The target is a phage tail protein of bacterial origin. Its binding site lies mostly on β-strands, bordered by a helix and loops, and mixes hydrophobic with charged side chains.

Target sequence: MKSGDIRECSINNRLFDVVTGSDVTFRTSGYQNETEATGNGGIHVTQRRKLGGFDGLPVLLDHDRGDLEFLQAAADSGDKVPCYLTLVDGTTYRGDLVIVDVLDANTGTGQVEITASGPKFEQI

Starting minibinder, 66 residues: SEEEEEVESLIEQYKEEFGDDDVFFQYFEERFNEIRQMRNARERRRELRRLRRMIRRQMRRLRAQQ

Co-folded model of the target and the binder:
Amino acid sequence: MKSGDIRECSINNRLFDVVTGSDVTFRTSGYQNETEATGNGGIHVTQRRKLGGFDGLPVLLDHDRGDLEFLQAAADSGDKVPCYLTLVDGTTYRGDLVIVDVLDANTGTGQVEITASGPKFEQI
Amino acid sequence: SEEEEEVESLIEQYKEEFGDDDVFFQYFEERFNEIRQMRNARERRRELRRLRRMIRRQMRRLRAQQ
């Protein structure tokens, strides 16, 4: 789990401004070893893929561009779409992500929160 | 909590009906485990409600494709 100031986001090849000052977290993809105790004190280890992406990323919409409809169409598709995040220091993370949710958390403010996830999301 | 049990049940229902080999199921499982570790009860409850909505929306979409 990583956090930082996010300057902008690209979702399905469209640039969006990110609301600054939010406590935004994102994940890089990878593998995670999971352990569980068995009934005799043994350990079972499973290697699982760890998804990358972001949860509740607050983006600003431009209604003249039809941004809400654009994001909703990407979410309704269920397909992976190219996405990246650019931090204020210029660091960029990229991957093909499924848009899991587009949440209008601020009625009438032109903001939505985007949740996206996929098997690859890494620094470029 | 009742919301936590409801989300857990929905994730199991999703697995039984649609399988466990897609990005949505993996996301729901990973996110649920993260939410359960949140210390702030108000934040945890809010995130459980968001996750519940996401799961139900995806289940409706998949059922419409059948």
């Amino acid at each position: 789990m990583k956090s930082g100031d996010i300057r902008e986001c690209s979702i399905n090849n469209r640039l969006f401004d990110v609301v600054t000052g939010s406590d935004v977290t994102f994940r890089t993809s990878g593998y995670q070893n999971e352990t569980e105790a068995t009934g005799n004190g043994g350990i079972h280890v499973t290697q699982r893929r760890k998804l990358g992406g972001f949860d509740g990323l607050p983006v600003l919409l431009d209604h003249d561009r039809g941004d809400l409809e654009f994001l909703q169409a990407a979410a309704d598709s269920g397909d992976k779409v190219p996405c990246y995040l650019t931090l204020v220091d210029g660091t960029t993370y990229r991957g093909d992500l499924v848009i899991v949710d587009v949440l209008d958390a601020n009625t009438g403010t032109g903001q939505v929160e985007i949740t996206a996830s996929g098997p690859k999301f890494e620094q470029i | 909590s009742e919301e936590e049990e409801e989300v857990e049940s929905l994730i199991e229902q999703y697995k039984e009906e649609f399988g466990d080999d897609d990005v949505f199921f993996q996301y729901f499982e990973e996110r649920f485990n993260e939410i359960r570790q949140m210390r702030n009860a108000r934040e945890r409850r809010r995130e459980l409600r968001r996750l519940r909505r996401m799961i139900r929306r995806q289940m409706r979409r998949l059922r419409a494709q059948q």

All structures and outcomes here are computed, not measured. Each variant is compared with the parent, the best design so far. Residues belong to the binder unless marked as the target's.

## Variant 1

Glu34, in helix 2, forms a salt bridge with target Arg27 but lies near target Asp55. Is alanine in place of Glu34 expected to increase affinity?

Result: No; a decrease is expected. No reliable pose emerges, but the salt bridge probably outweighs any repulsion from the aspartate.

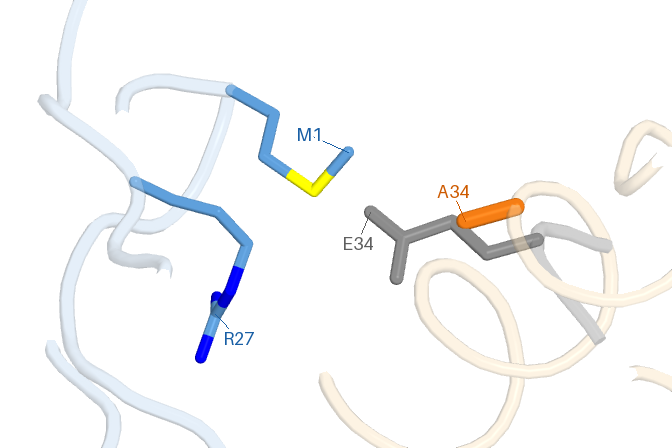
Alanine (orange) in place of Glu34 (gray), with target Met1 and Arg27 (blue). Only one of the repeated predictions is pictured each time, with dashes for its possible hydrogen bonds; the discussion ignores those that don't recur across predictions.

## Variant 2

Tyr27, in helix 2, hydrogen-bonds to target Asp55 and rests against target Val100, Thr115 and Ser117. Glu29 has no lasting contact; Arg61, in helix 3, touches target Asp76. Can asparagine in place of Tyr27, arginine in place of Glu29 and phenylalanine in place of Arg61 beat the parent's predicted binding?

Result: No, the variant falls far short. Its placement is uncertain, and the lost tyrosine ring is only one suspect.

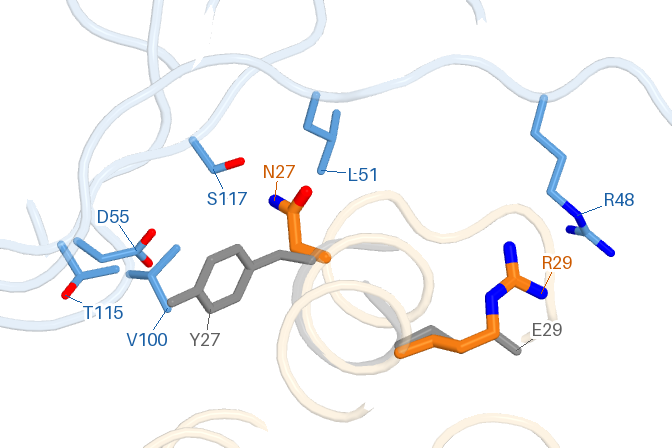
Asparagine 27 and arginine 29, overlaid on the parent's pose, with target Asp55 and Val100.

## Variant 3

Arg50, in helix 3, pairs with target Glu113. Up, down or flat: predicted binding with histidine in place of Arg50?

Result: Down. Histidine hydrogen-bonds to target Asp101 instead. Shorter and mostly neutral, it apparently cannot make up for the salt bridge.

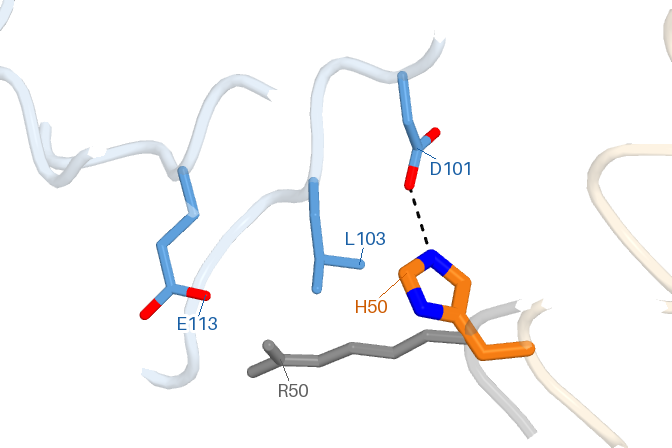
Histidine in place of Arg50, with target Asp101 and Glu113.

## Variant 4

Glu3, in helix 1, has no lasting contact. In helix 2, Phe24 touches target Gly78, Val98 and Val100, while Glu30 touches target Leu51 and hydrogen-bonds to its backbone. For predicted binding, are tyrosine in place of Glu3, proline in place of Phe24 and glutamine in place of Glu30 an improvement or a regression?

Result: A large improvement, and this becomes the parent. Tyr3 stays free, Pro24 touches target Val98, and Gln30 keeps the glutamate's contacts. Phe28 now meets target Val100, Glu34 meets target Met1, and Arg61 forms a salt bridge with target Asp76. Proline may reseat the helix, but no substitution can be credited alone.

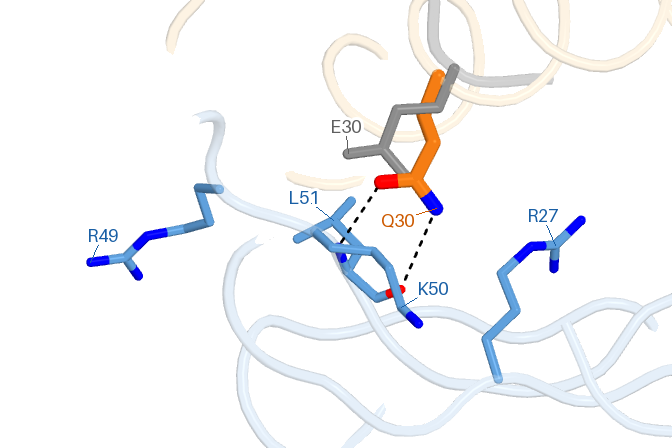
Glutamine in place of Glu30, with target Lys50 and Leu51.

## Variant 5

Tyr27 still bonds to target Asp55 and covers target Val100. Would arginine in place of Tyr27 be worth keeping?

Result: No, predicted binding declines sharply, with no dependable pose. A charge complementary to the aspartate seems a poor exchange for the ring's packing.

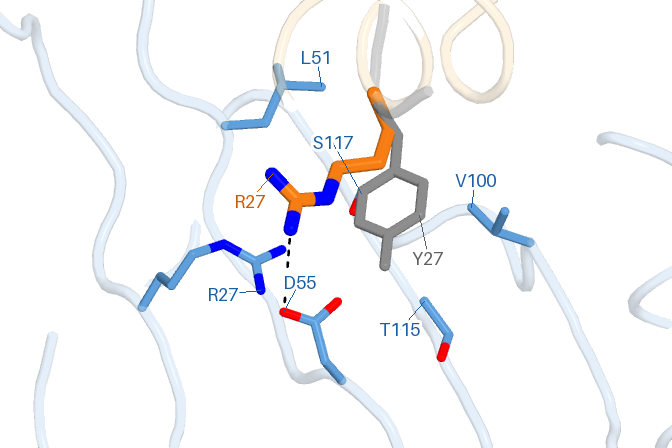
Arginine in place of Tyr27, with target Arg27, Asp55 and Val100.

## Variant 6

Arg31, Arg50 and Arg57 pair with target Asp55, Glu113 and Asp101 respectively; Arg31 also lies near target Arg27. Are phenylalanine in place of Arg31, lysine in place of Arg50 and leucine in place of Arg57 expected to increase affinity?

Result: No; a large decrease is expected. The pose is unresolved, but phenylalanine and leucine cannot form salt bridges, a plausible cost.

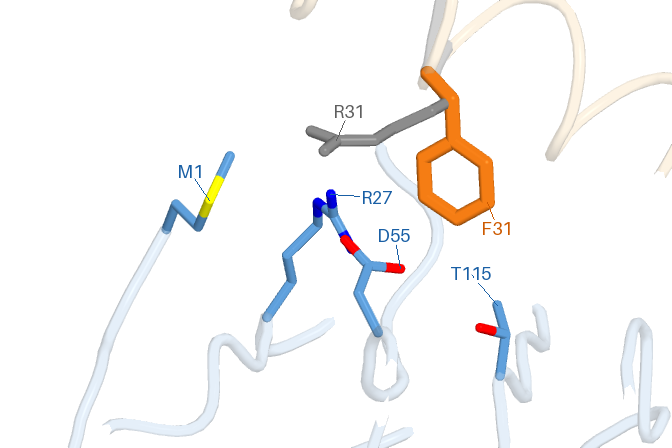
Phenylalanine in place of Arg31, overlaid on the parent's pose, with target Arg27 and Asp55.

## Variant 7

Val23, in helix 2, sits against target Val98 and Ser117. Can the variant with phenylalanine in place of Val23 out-bind the parent?

Result: No, it is predicted to fall far short. The ring additionally reaches target Leu51, Gly118 and Pro119, but Pro24 and Arg61 lose their packing against target Val98 and Asp76 respectively. Its bulk may lever other residues away.

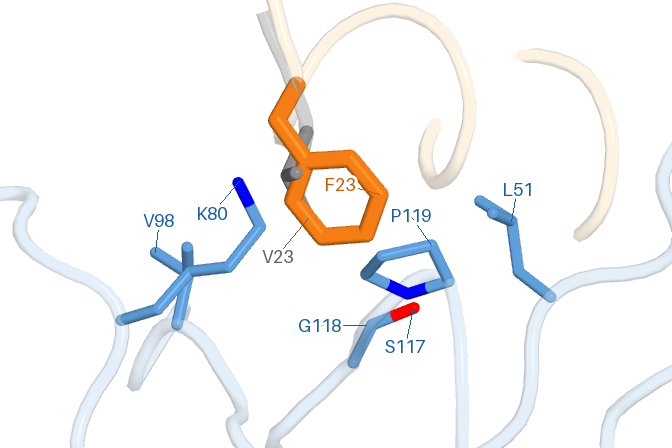
Phenylalanine in place of Val23, with target Val98, Ser117 and Pro119.

## Variant 8

Gln26, in helix 2, leans on target Leu51. Up, down or flat: predicted binding with leucine in place of Gln26?

Result: Flat, so the parent stays. Leucine keeps that contact, and Arg53 gains one with target Leu103. Either side chain seems adequate here.

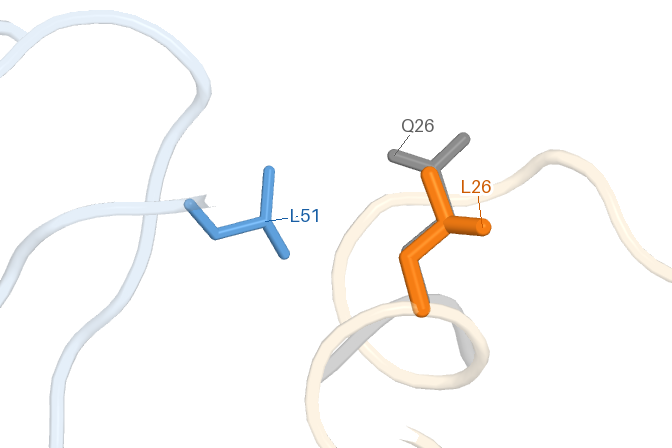
Leucine in place of Gln26, with target Leu51.

## Variant 9

Gln30 bonds to the backbone of target Leu51; Arg50 and Arg61 pair with target Glu113 and Asp76. Are lysine in place of Gln30, isoleucine in place of Arg50 and valine in place of Arg61 an improvement or a regression?

Result: A large predicted regression, without a trustworthy pose. Removing the salt bridges may be responsible, though the lysine could contribute.

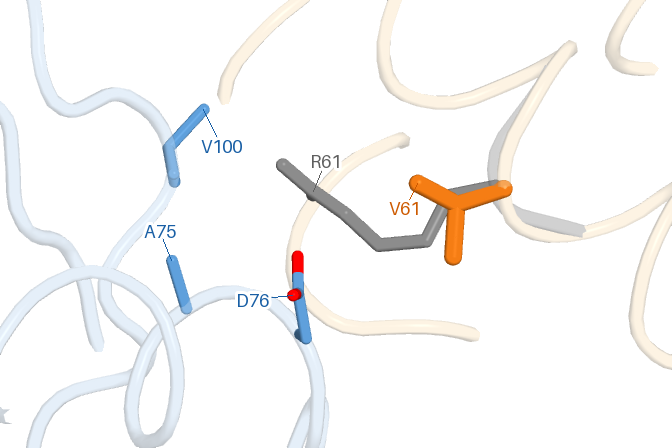
Valine in place of Arg61, overlaid on the parent's pose, with target Asp76.

## Variant 10

Val23 touches target Val98 and Ser117, Gln26 touches target Leu51, and Arg50 pairs with target Glu113. Would lysine in place of Val23, aspartate in place of Gln26 and glutamine in place of Arg50 be worth keeping?

Result: No, predicted binding declines steeply, and the placement is unclear. Charges beside hydrophobic residues and a missing salt bridge could each hurt.

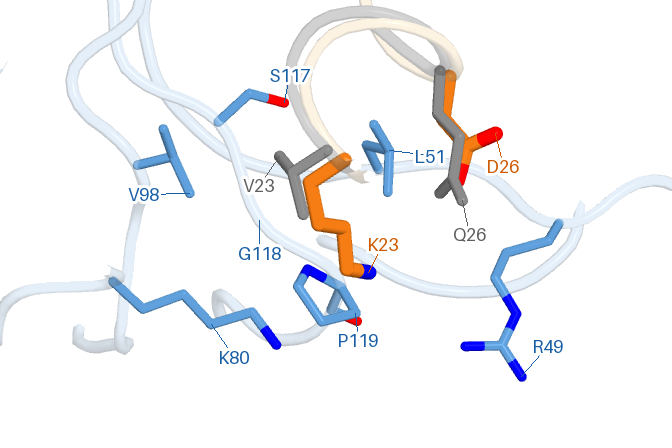
Lysine 23 and aspartate 26, overlaid on the parent's pose, with target Leu51 and Val98.

## Variant 11

Glu34 touches target Met1 and pairs with target Arg27. Is phenylalanine in place of Glu34 expected to increase affinity?

Result: No; a large decrease is expected. The ring still touches the methionine, and Gln30 and Arg61 gain hydrogen bonds to the target's backbone. As with alanine, the lost charge pair is the likely cost.

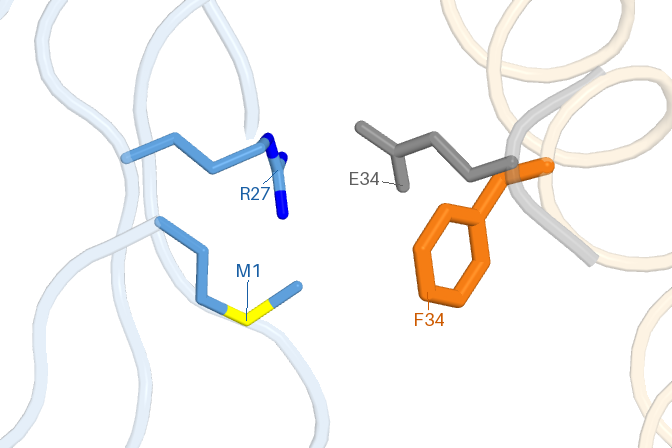
Phenylalanine in place of Glu34, with target Met1 and Arg27.

## Variant 12

Tyr27 and Gln30 bond to target Asp55 and Leu51 respectively; Ala41, in helix 3, has no lasting contact. Can arginine in place of Tyr27, glutamate in place of Gln30 and proline in place of Ala41 beat the parent's predicted binding?

Result: No, the variant falls far short. Glu30 keeps the glutamine's contacts and Pro41 makes none. The arginine pairs with target Asp55 but leaves target Val100 and Thr115 and crowds target Arg27, which loses its bridge to Glu34. Repulsion and lost packing may explain why this arginine also fares badly alone.

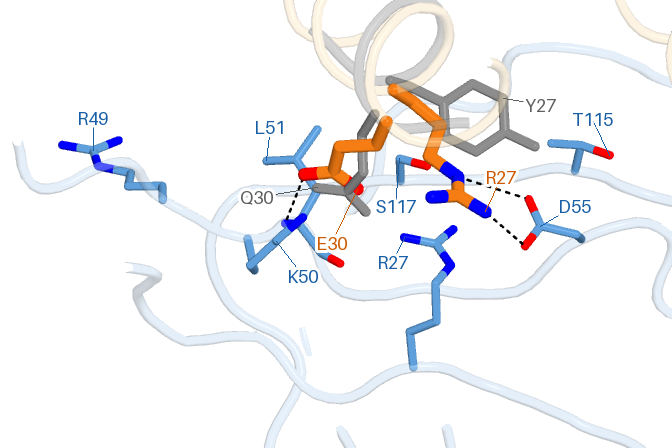
Arginine 27 and glutamate 30, with target Arg27, Leu51 and Asp55.

## Variant 13

Pro24 touches target Val98, Tyr27 bonds to target Asp55, and Glu34 pairs with target Arg27. Up, down or flat: predicted binding with glutamate in place of Pro24, leucine in place of Tyr27 and alanine in place of Glu34?

Result: Far down, with no settled pose. The alanine is already unfavorable alone in the starting design, and losing the tyrosine's hydrogen bond may compound that.

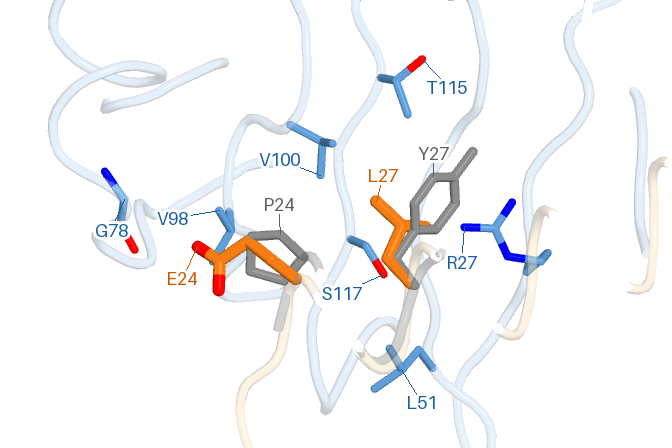
Leucine 27 and glutamate 24, with target Val98 and Val100.

## Variant 14

Gln65, near the end of helix 3, only grazes target Asp76. For predicted binding, is arginine in place of Gln65 an improvement or a regression?

Result: An improvement, and it is carried forward. Arg65 hydrogen-bonds to the backbone of target Asp76 and Ser77, while Arg57 and Arg61 gain bonds to the backbone of target Val102 and Val100 respectively. Arginine's reach probably helps secure this end of the helix.

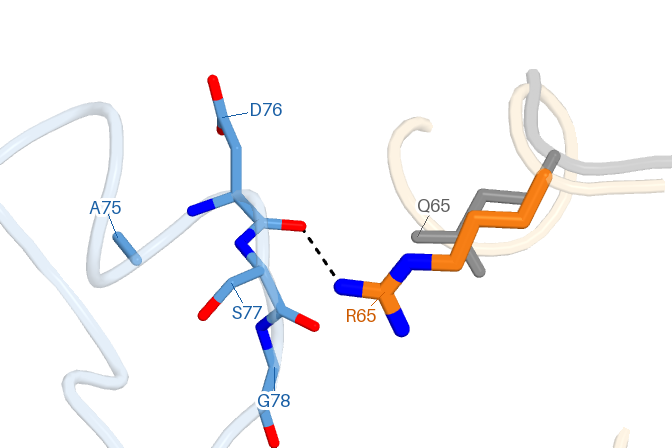
Arginine in place of Gln65, with target Asp76 and Ser77.

## Variant 15

Met54, in helix 3, lies against target Asp101 and Thr115. Would serine in place of Met54 be worth keeping?

Result: No, predicted binding declines. Serine hydrogen-bonds to target Asp101, but Arg53 loses its salt bridge there and Arg57 its backbone bond. Serine is probably too small to replace methionine's packing.

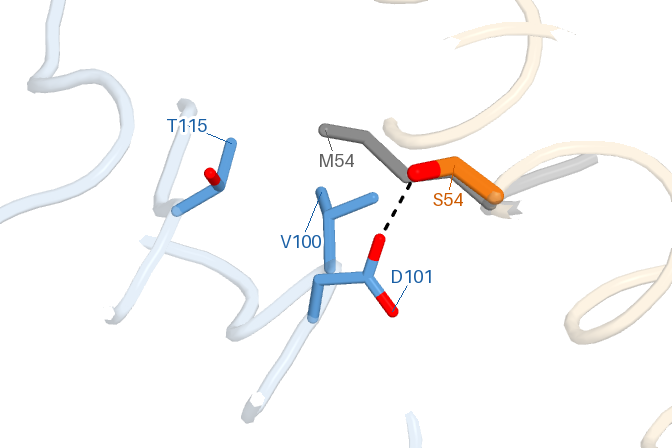
Serine in place of Met54, with target Asp101 and Thr115.

## Variant 16

Arg53 and Arg61 pair with target Asp101 and Asp76, and Arg65 bonds to the target's backbone. Are glutamate in place of Arg53, proline in place of Arg61 and tryptophan in place of Arg65 expected to increase affinity?

Result: No; a large decrease is expected. The binder shifts, and none of the new residues holds a contact. Charge reversal, a proline within the helix and lost hydrogen bonds may all contribute.

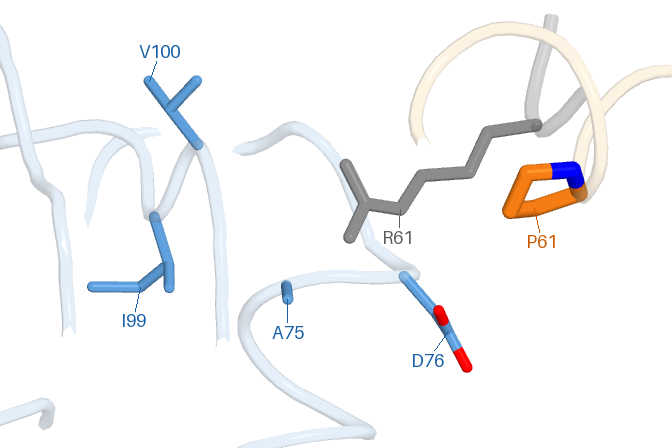
Proline in place of Arg61, with target Ala75, Asp76 and Val100.

## Variant 17

Glu34 still touches target Met1 and pairs with target Arg27. Can the variant with leucine in place of Glu34 out-bind the parent?

Result: No, it is predicted to fall far short. Leucine finds no stable partner, and Arg31 loses its bridge to target Asp55. The glutamate may support a network of alternating charges.

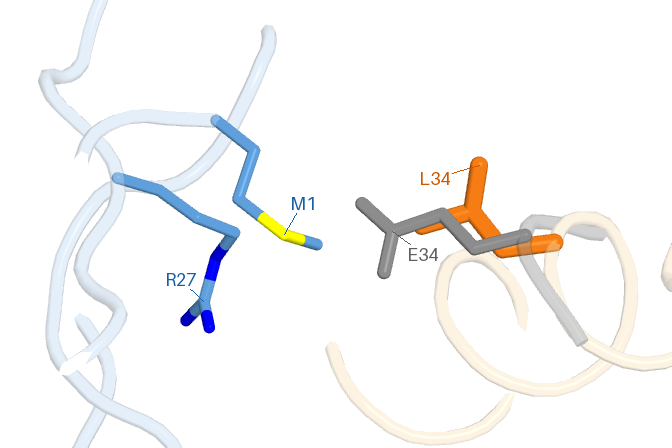
Leucine in place of Glu34, with target Met1 and Arg27.

## Variant 18

Gln58, in helix 3, has no lasting target contact. Up, down or flat: predicted binding with arginine in place of Gln58?

Result: Up, and it is kept. Arg58 hydrogen-bonds to the backbone of target Ala75 and Val100, and Pro24, Arg61 and Arg65 gain packing. These gains apparently outweigh the loss of Gln26's packing, Arg53's salt bridge and Arg57's backbone bond.

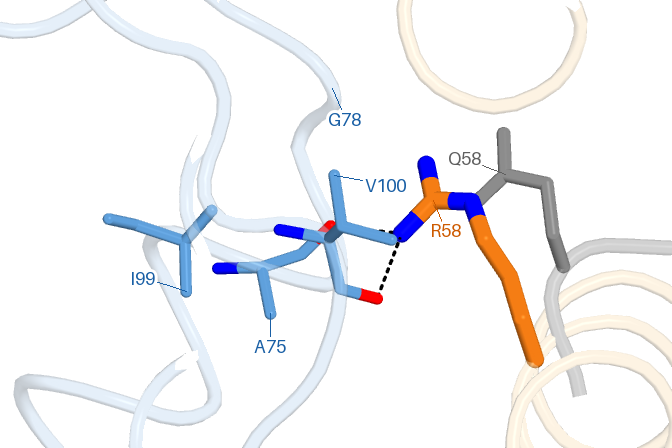
Arginine in place of Gln58, with target Ala75 and Val100.

## What the target wants

Variant 18 is the best overall, predicted to bind far better than the start. It carries Tyr3, Pro24, Gln30, Arg58 and Arg65.

Final sequence: SEYEEEVESLIEQYKEEFGDDDVPFQYFEQRFNEIRQMRNARERRRELRRLRRMIRRRMRRLRARQ

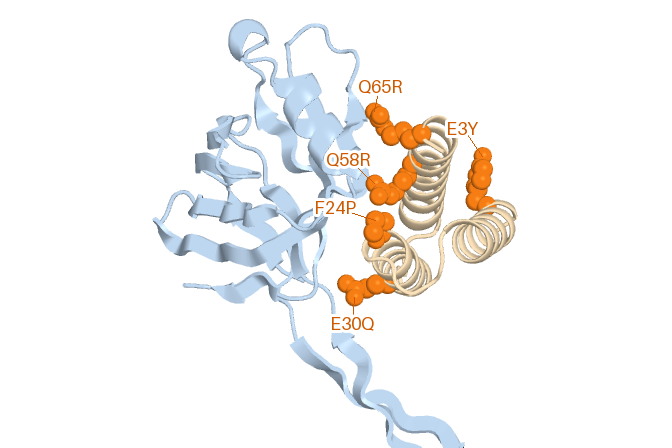
The final complex, with the target pale blue, the binder pale orange and the changed side chains as orange spheres.

On helix 2, the predictions favor a compact Val23 against target Val98, and Tyr27 for both ring packing and a hydrogen bond to target Asp55. They favor an acidic residue at 34, facing target Arg27, with Arg31 alongside. Pro24 and Gln30 are supported only as a group with Tyr3, while position 26 accepts glutamine or leucine.

On helix 3, they favor methionine's packing at 54, arginine over histidine at 50, and arginines at 58 and 65, long enough to reach the target's backbone. Arg57 and Arg61 complement target Asp101 and Asp76, though neither is tested alone.

The predictions argue against a bulky ring at 23, arginine at 27, nonpolar residues at 34, serine at 54, and removing several interface arginines together.